Target, an Asgard group nitroreductase family deazaflavin-dependent oxidoreductase (possibly one domain of it): MSEKFKLNEKSIVARHQKGNVRFRKFTKQLNRIFSFLYRINLLPLFGVGRTMILLKTIGRKTGKKRTTPVLCRIFHTGELTLYSARGKKADWLRNILADEKKQTNIQKGFRRMKVEAKLVEPVEEREEHLKYWFENLDDAKYIFGYERDKHGDVTATEEFKKIAKSIEFIQLIPVK

Starting design, a 63-residue minibinder: MSFDEKLLKELKEKSKTPDAKTLRKTLSDAIIFLMSNEGLSDKDFKAVIKVIIDLMKKILKSM

In silico complex, binder last:
Amino acid sequence: MSEKFKLNEKSIVARHQKGNVRFRKFTKQLNRIFSFLYRINLLPLFGVGRTMILLKTIGRKTGKKRTTPVLCRIFHTGELTLYSARGKKADWLRNILADEKKQTNIQKGFRRMKVEAKLVEPVEEREEHLKYWFENLDDAKYIFGYERDKHGDVTATEEFKKIAKSIEFIQLIPVK
Amino acid sequence: MSFDEKLLKELKEKSKTPDAKTLRKTLSDAIIFLMSNEGLSDKDFKAVIKVIIDLMKKILKSM
Repeated sequence: MSEKFKLNEKSIVARHQKGNVRFRKFTKQLNRIFSFLYRINLLPLFGVGRTMILLKTIGRKTGKKRTTPVLCRIFHTGELTLYSARGKKADWLRNILADEKKQTNIQKGFRRMKVEAKLVEPVEEREEHLKYWFENLDDAKYIFGYERDKHGDVTATEEFKKIAKSIEFIQLIPVK
Repeated sequence: MSFDEKLLKELKEKSKTPDAKTLRKTLSDAIIFLMSNEGLSDKDFKAVIKVIIDLMKKILKSM
């Protein structure tokens, strides 16, 4: 017997989609600390680079360098893929899309590389990415509140389709 | 149990494992949880920081 799946109001995705939440004073400092520890390869040495990257963008309004640690996983297409809970409203995504070539620098683990960002389209392909996440990636529990043991297959539900419409997936293609 | 409390409990349980691969994955999850969760109570925030520090100590000893 499966429980009906509904996006948990306190899940990470739901909280990010609410927007307007003021970050704590020390959350900015913590971001700087973790970014620094990642940049000097300390966090990659501890194995953090498997699921997290440093995204290095140029602020579209300020021209200043910005570093953002983001979740990054390999999806069914074989591509390194990011997601944006806020869709195209995320500042880091808008900064990348403002670049003429849609390119940015990243650090993944110990490696630094330039990548081209490619949005996953159409919505049916975003649904396939979300399906892959729910079926194969164990962090869906805290990102979405989805538990396969409790909810079963939810890919045909309106809630699942609503989530897929509300987020963006971004493939990162290395530039040689 | 709240969503945050359930997740924190799970992180604490996974941090007790001797398995280095699981410890490293749990560290990544804890950092992502902390960085992504602006609604976390001060108590739970401090608890996640402690879990992160404890994980780093355990991983360092295994090196």

The site includes a hydrophobic stretch of the target (L30, F34, L45, F46, V48, M52), met by the binder's second and third helices. The binder's first helix lies against target Y142 and its charged neighbours K141 and E147, and a binder loop passes target R15. All structures and binding effects here are computed, and none is measured.

## Design 1

The edits are F to L at position 3 and K to G at position 50. Predicted binding is about unchanged. Binder L3 keeps target K10 and S11 but gives up the ring's contacts with N8, Y142 and G145, which therefore seem dispensable. Position 50 has no lasting contact either way. The starting design remains the best design so far.

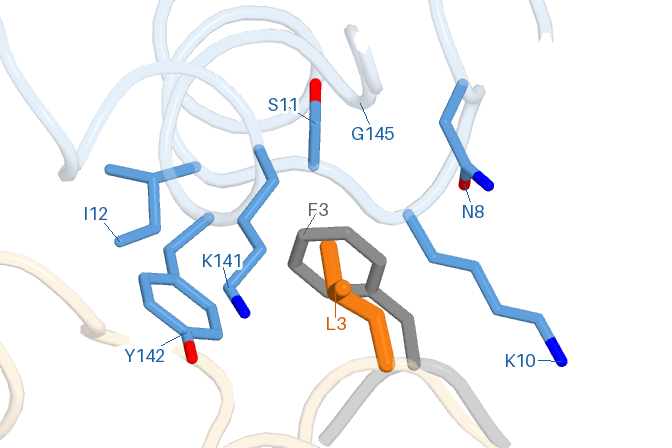
F to L at position 3 near target N8, K10, S11 and Y142, with the old side chain gray, the new one orange and target residues blue. Throughout, dashed lines are the polar contacts of just the one model drawn; only those that persist from model to model count as bonds in the text.

## Design 2

With M to I at position 35 and I to T at position 59, computed binding goes down. Binder I35 keeps target F34 but trades L30 and N31 for M52 and P69. Binder T59 still meets target F46, with less nonpolar surface. Either could be the cost, and neither is kept.

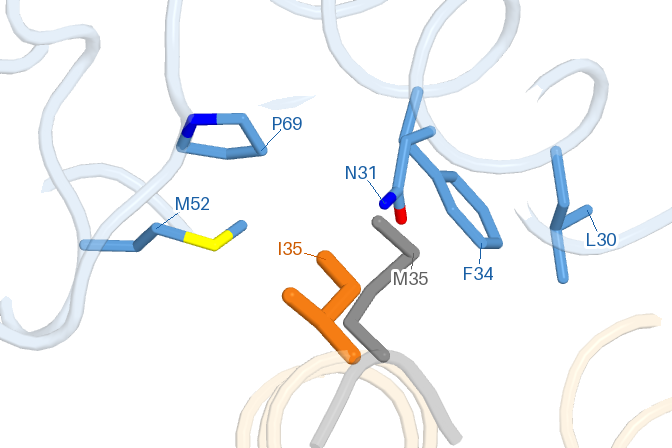
M to I at position 35, with target L30, N31, F34, M52 and P69.

## Design 3

This design has L to E at position 27 and I to T at position 32. It is far inferior by the score and has no reliable docked position. Binder L27 had rested on target F46 and V48, and binder I32 on target L71. Polar groups probably suit these oily surfaces poorly. Both edits are dropped.

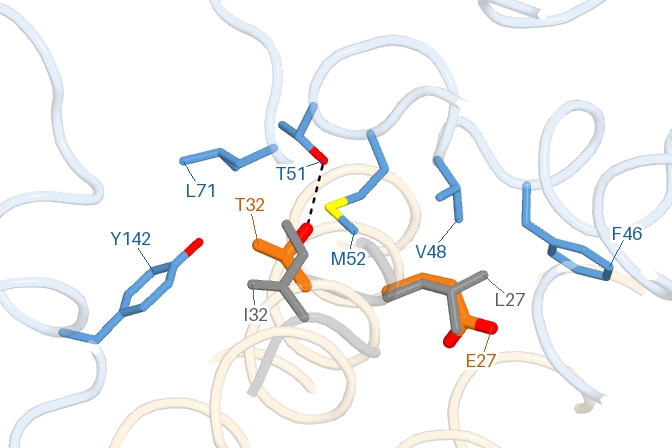
L to E at position 27 and I to T at position 32, with target F46, V48 and L71.

## Design 4

L to N at position 40 and L to A at position 60 are predicted to be harmless. Binder L40 only grazed target R15, and A60 still reaches target F46, so neither leucine seems essential. With no gain, they are not carried forward.

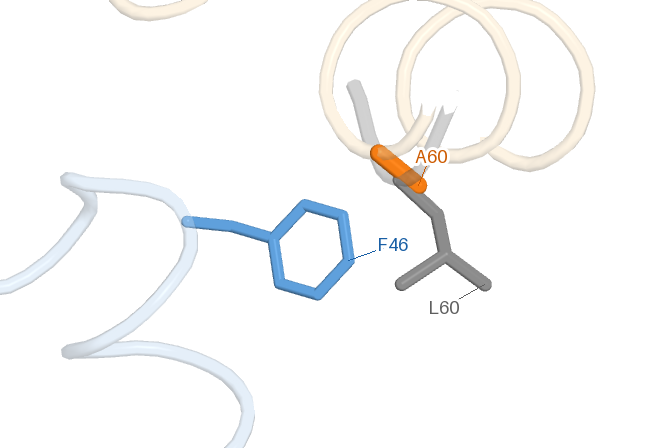
L to A at position 60, with target F46.

## Design 5

The edits are L to D at position 7, L to I at position 34 and E to D at position 38. Predicted binding is weaker, and they are discarded. Binder D7 puts a charge against target Y142 where leucine lay, a plausible penalty. Binder I34 keeps target L30 and F34, while binder residue 38 moves from target F23 to V21.

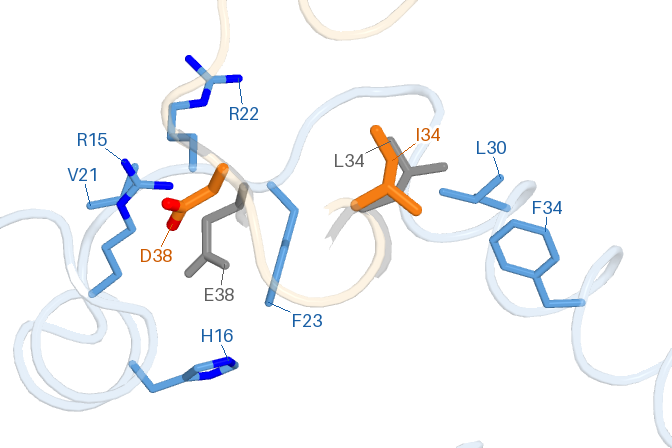
E to D at position 38 and L to I at position 34, with target V21, F23, L30 and F34.

## Design 6

D to M at position 29, N to Q at position 37 and F to T at position 45 leave computed binding about level. The binder loses hydrogen bonds from position 29 to target Y142 and from 37 to target R15, plus the contacts of 45 with target F26 and L30. A new bond from binder E10 to target Y142 may compensate. Nothing is kept.

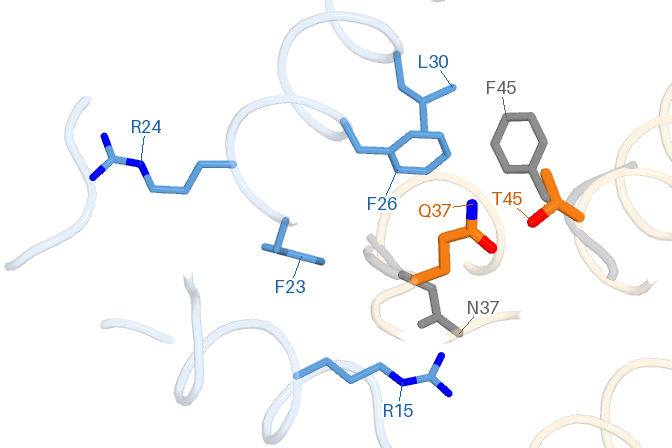
N to Q at position 37 and F to T at position 45, with target R15, F26 and L30.

## Design 7

F to Y at position 33 and L to I at position 60 make little difference in silico. Binder residue 33 only brushes the target near I12, and I60 meets target F46 as leucine did. The best design so far stands.

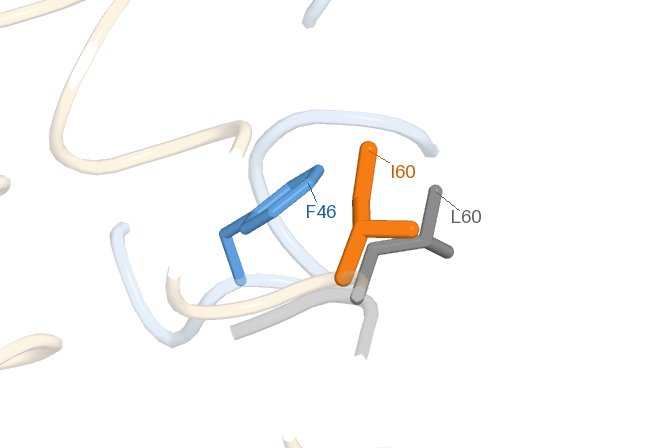
L to I at position 60, with target F46.

## Design 8

R to D at position 24 and K to L at position 25 are together predicted to be harmful. Binder R24 had hydrogen-bonded to the backbone of target L45 and F46, whereas the short, acidic D24 only touches G47. Binder L25 exchanges a salt bridge to target D138 for contact with R50. Either loss could matter, and both edits are dropped.

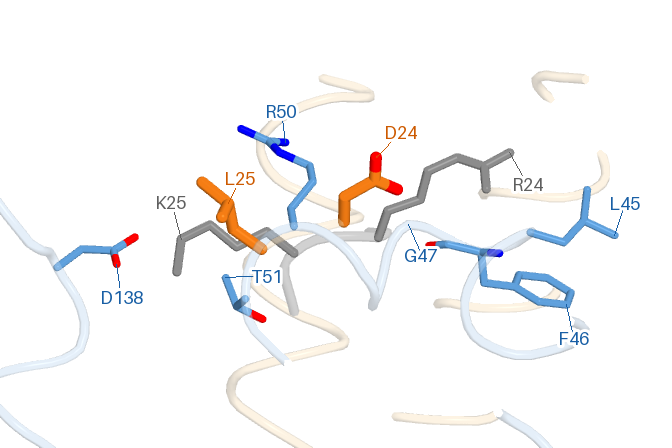
R to D at position 24 and K to L at position 25, with target L45, F46, G47, R50 and D138.

## Design 9

With K to M at position 25 and F to Q at position 45, predicted binding holds about steady. Binder Q45 retains target F26 but not L30. The salt bridge to target D138 disappears again, now without apparent cost, which hints that position 24 mattered more in design 8. Neither edit is adopted.

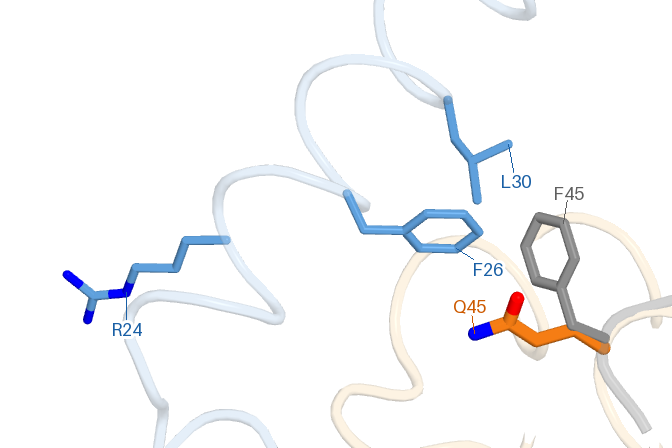
F to Q at position 45, with target F26 and L30.

## Design 10

This design carries F to I at position 3 and M to H at position 56. It underperforms badly in silico, and its placement on the target is uncertain. Binder M56 had lain against target F46. Since position 3 tolerated leucine, the polar histidine is a suspect, though isoleucine's branching could also hurt. Both are discarded.

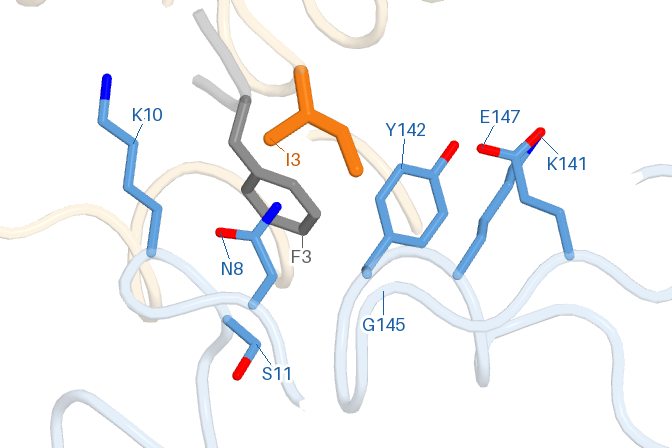
F to I at position 3, with target N8, K10, S11 and Y142.

## Design 11

K to R at position 25 and I to Y at position 31 are predicted to be harmless. Binder R25 preserves the bridge to target D138 but lies near the like-charged R50. Binder Y31 keeps target F34 and swaps M52 for L43, suggesting room for a ring. The starting design still leads.

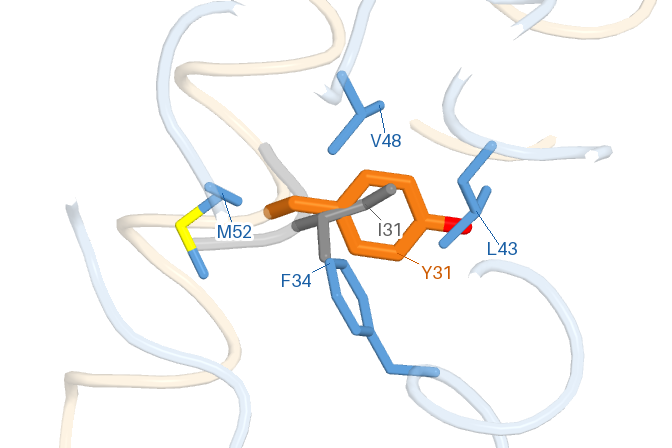
I to Y at position 31, with target F34, L43 and M52.

## Design 12

The edits are M to F at position 35, E to D at position 38 and G to D at position 39. Predicted binding is stronger. Binder F35 keeps target L30 and F34, loses N31 and adds M52 and P69, apparently filling the hydrophobic patch better. Binder D38 hydrogen-bonds to target H16, and D39 brings an acid against target R15, which glycine hardly reached. The credit cannot be divided, and all three enter the best design so far.

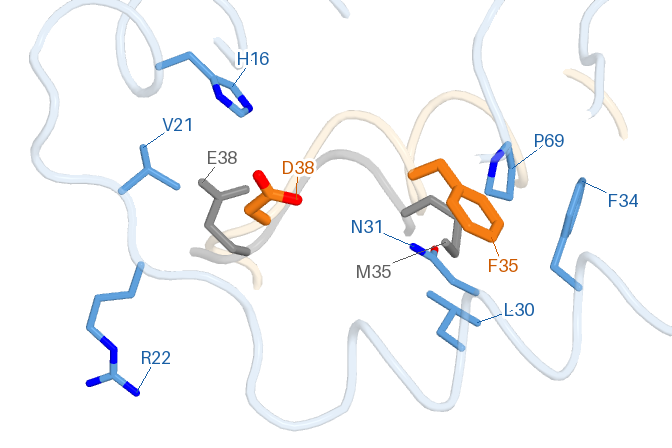
M to F at position 35 and E to D at position 38, with target H16, L30, F34 and P69.

## Design 13

After F to Q at position 35 and L to I at position 60, computed binding goes down. Binder Q35 hydrogen-bonds to target N31 and keeps F34, but loses L30, M52 and P69. Isoleucine at 60 was tolerated in design 7, so the lost ring is the likelier cause. Design 12 stays ahead.

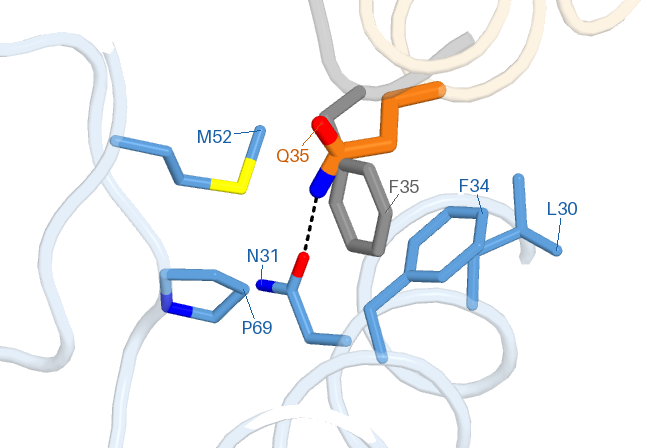
F to Q at position 35, with target L30, N31, F34, M52 and P69.

## Design 14

L to W at position 27 and I to F at position 59 give much weaker predicted binding, with no trustworthy model of the complex. Both original binder residues touched target F46, and two larger rings may crowd it. The edits are dropped.

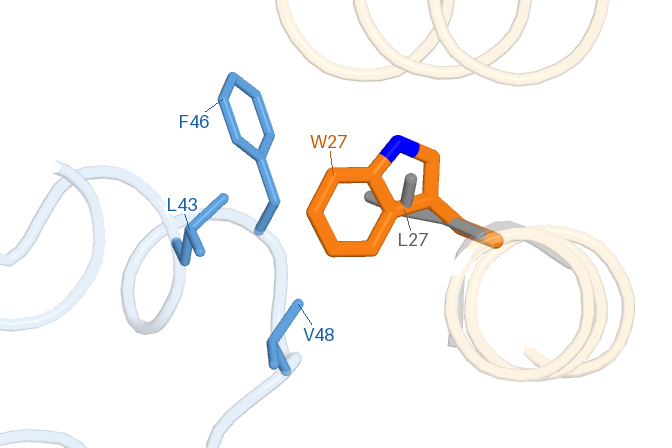
L to W at position 27, with target L43, F46 and V48.

## Design 15

With L to M at position 27 and D to R at position 39, the design is far inferior by the score. Binder M27 still contacts target F46. Binder R39 leaves target R15 and sits near K18, another positive charge. Repulsion is plausible, but the methionine cannot be cleared, and neither edit is kept.

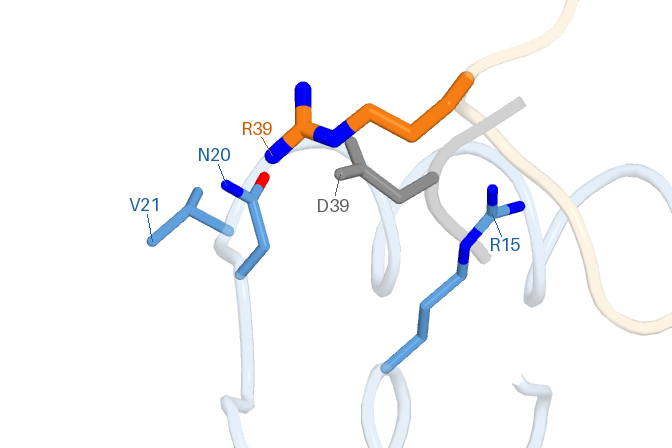
D to R at position 39, with target R15, N20 and V21.

## Design 16

The edits are I to S at position 32, F to N at position 33 and D to N at position 42. Computed binding falls sharply. Binder I32 had contacted target T51, L71 and D139, while serine offers only a hydrogen bond to T51. Binder positions 33 and 42 have little contact, so lost packing at 32 is the likeliest explanation. All three are discarded.

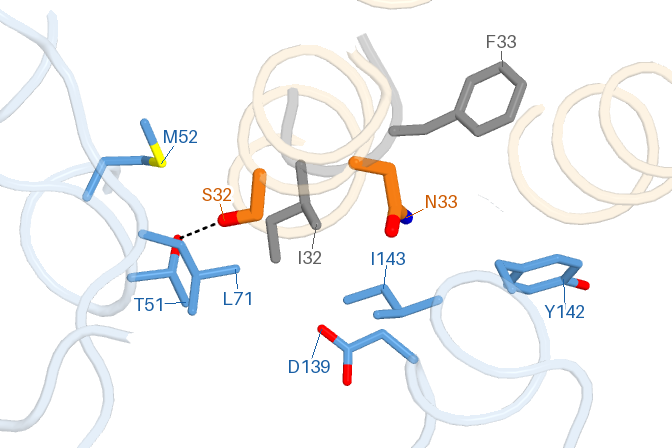
I to S at position 32 and F to N at position 33, with target T51, L71, D139 and Y142.

## Design 17

K to R at position 14 and S to Q at position 28 are jointly predicted to be helpful. Both original residues only skimmed the target. Binder R14 now hydrogen-bonds to target Y142, and Q28 bonds to the backbone of target G47 while leaning on R50. Longer polar side chains seem to close these gaps. This becomes the best design so far.

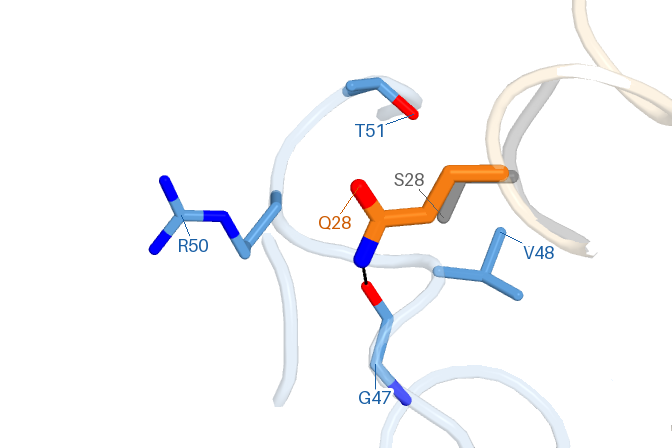
S to Q at position 28, with target G47, R50 and T51.

## Design 18

With F to S at position 3 and F to I at position 35, the design underperforms by a wide margin in silico. Binder S3 loses target N8 and G145, and I35 loses target L30 and P69. As in design 2, isoleucine misses L30, though again another edit accompanies it. Design 17 is retained.

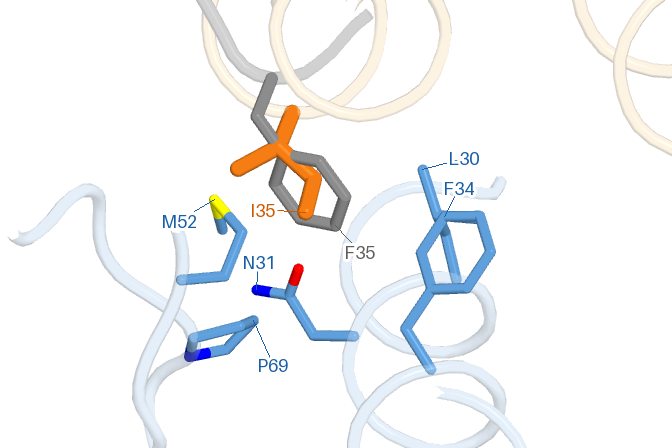
F to I at position 35, with target L30, F34, M52 and P69.

## Design 19

F to L at position 3 and K to R at position 6 outperform the best design so far in silico. Binder L3 keeps target N8 and releases G145. Lysine at 6 had no stable contact in design 17, whereas R6 forms a salt bridge with target E147, despite nearby K150. Since L3 made no evident difference in design 1, arginine may be the main contributor. Both edits are kept.

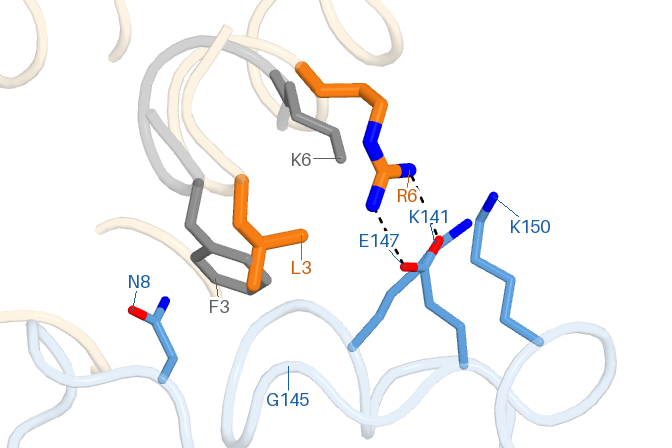
F to L at position 3 and K to R at position 6, with target N8, G145, E147 and K150.

## The final design

Design 19 is the best overall, with a confidently modelled interface and far stronger predicted binding than the start. It carries the edits of designs 12, 17 and 19.

Final sequence: MSLDERLLKELKERSKTPDAKTLRKTLQDAIIFLFSNDDLSDKDFKAVIKVIIDLMKKILKSM

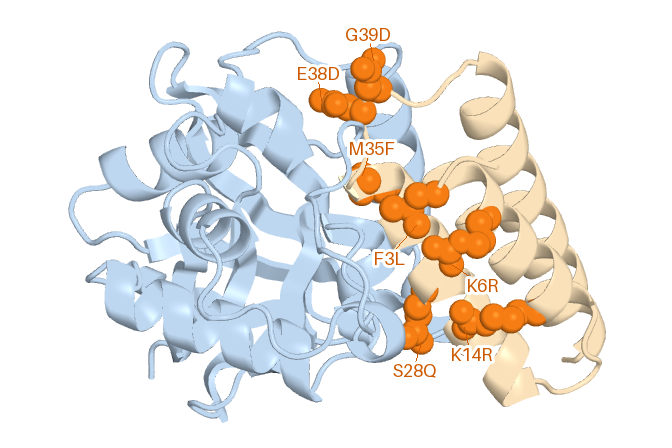
The whole final complex, with the target pale blue, the binder pale orange and side chains that differ from the start as orange spheres.

## What the target wants

The predictions favor a hydrophobic core on the binder's second helix: leucine at 27 against target F46 and V48, isoleucine at 32 against target T51 and I143, and phenylalanine at 35 against target F34, M52, P69 and L71. They also favor keeping binder M56, I59 and R24 beside target F46, and binder L7 beside target Y142.

Around this core, they favor long polar side chains: arginine at 6 for target E147, arginine at 14 for target Y142 and glutamine at 28 for the backbone of target G47. Aspartates at 38 and 39 suit the basic patch, both forming salt bridges with target R15 in the final model. Binder positions 25, 45 and 60 appear tolerant.

Designs fare worse in the predictions with polar residues in the core, isoleucine at 35, larger rings at 27 and 59, or a positive charge at 39. Every edit came with at least one other, so these preferences for single positions remain inferences.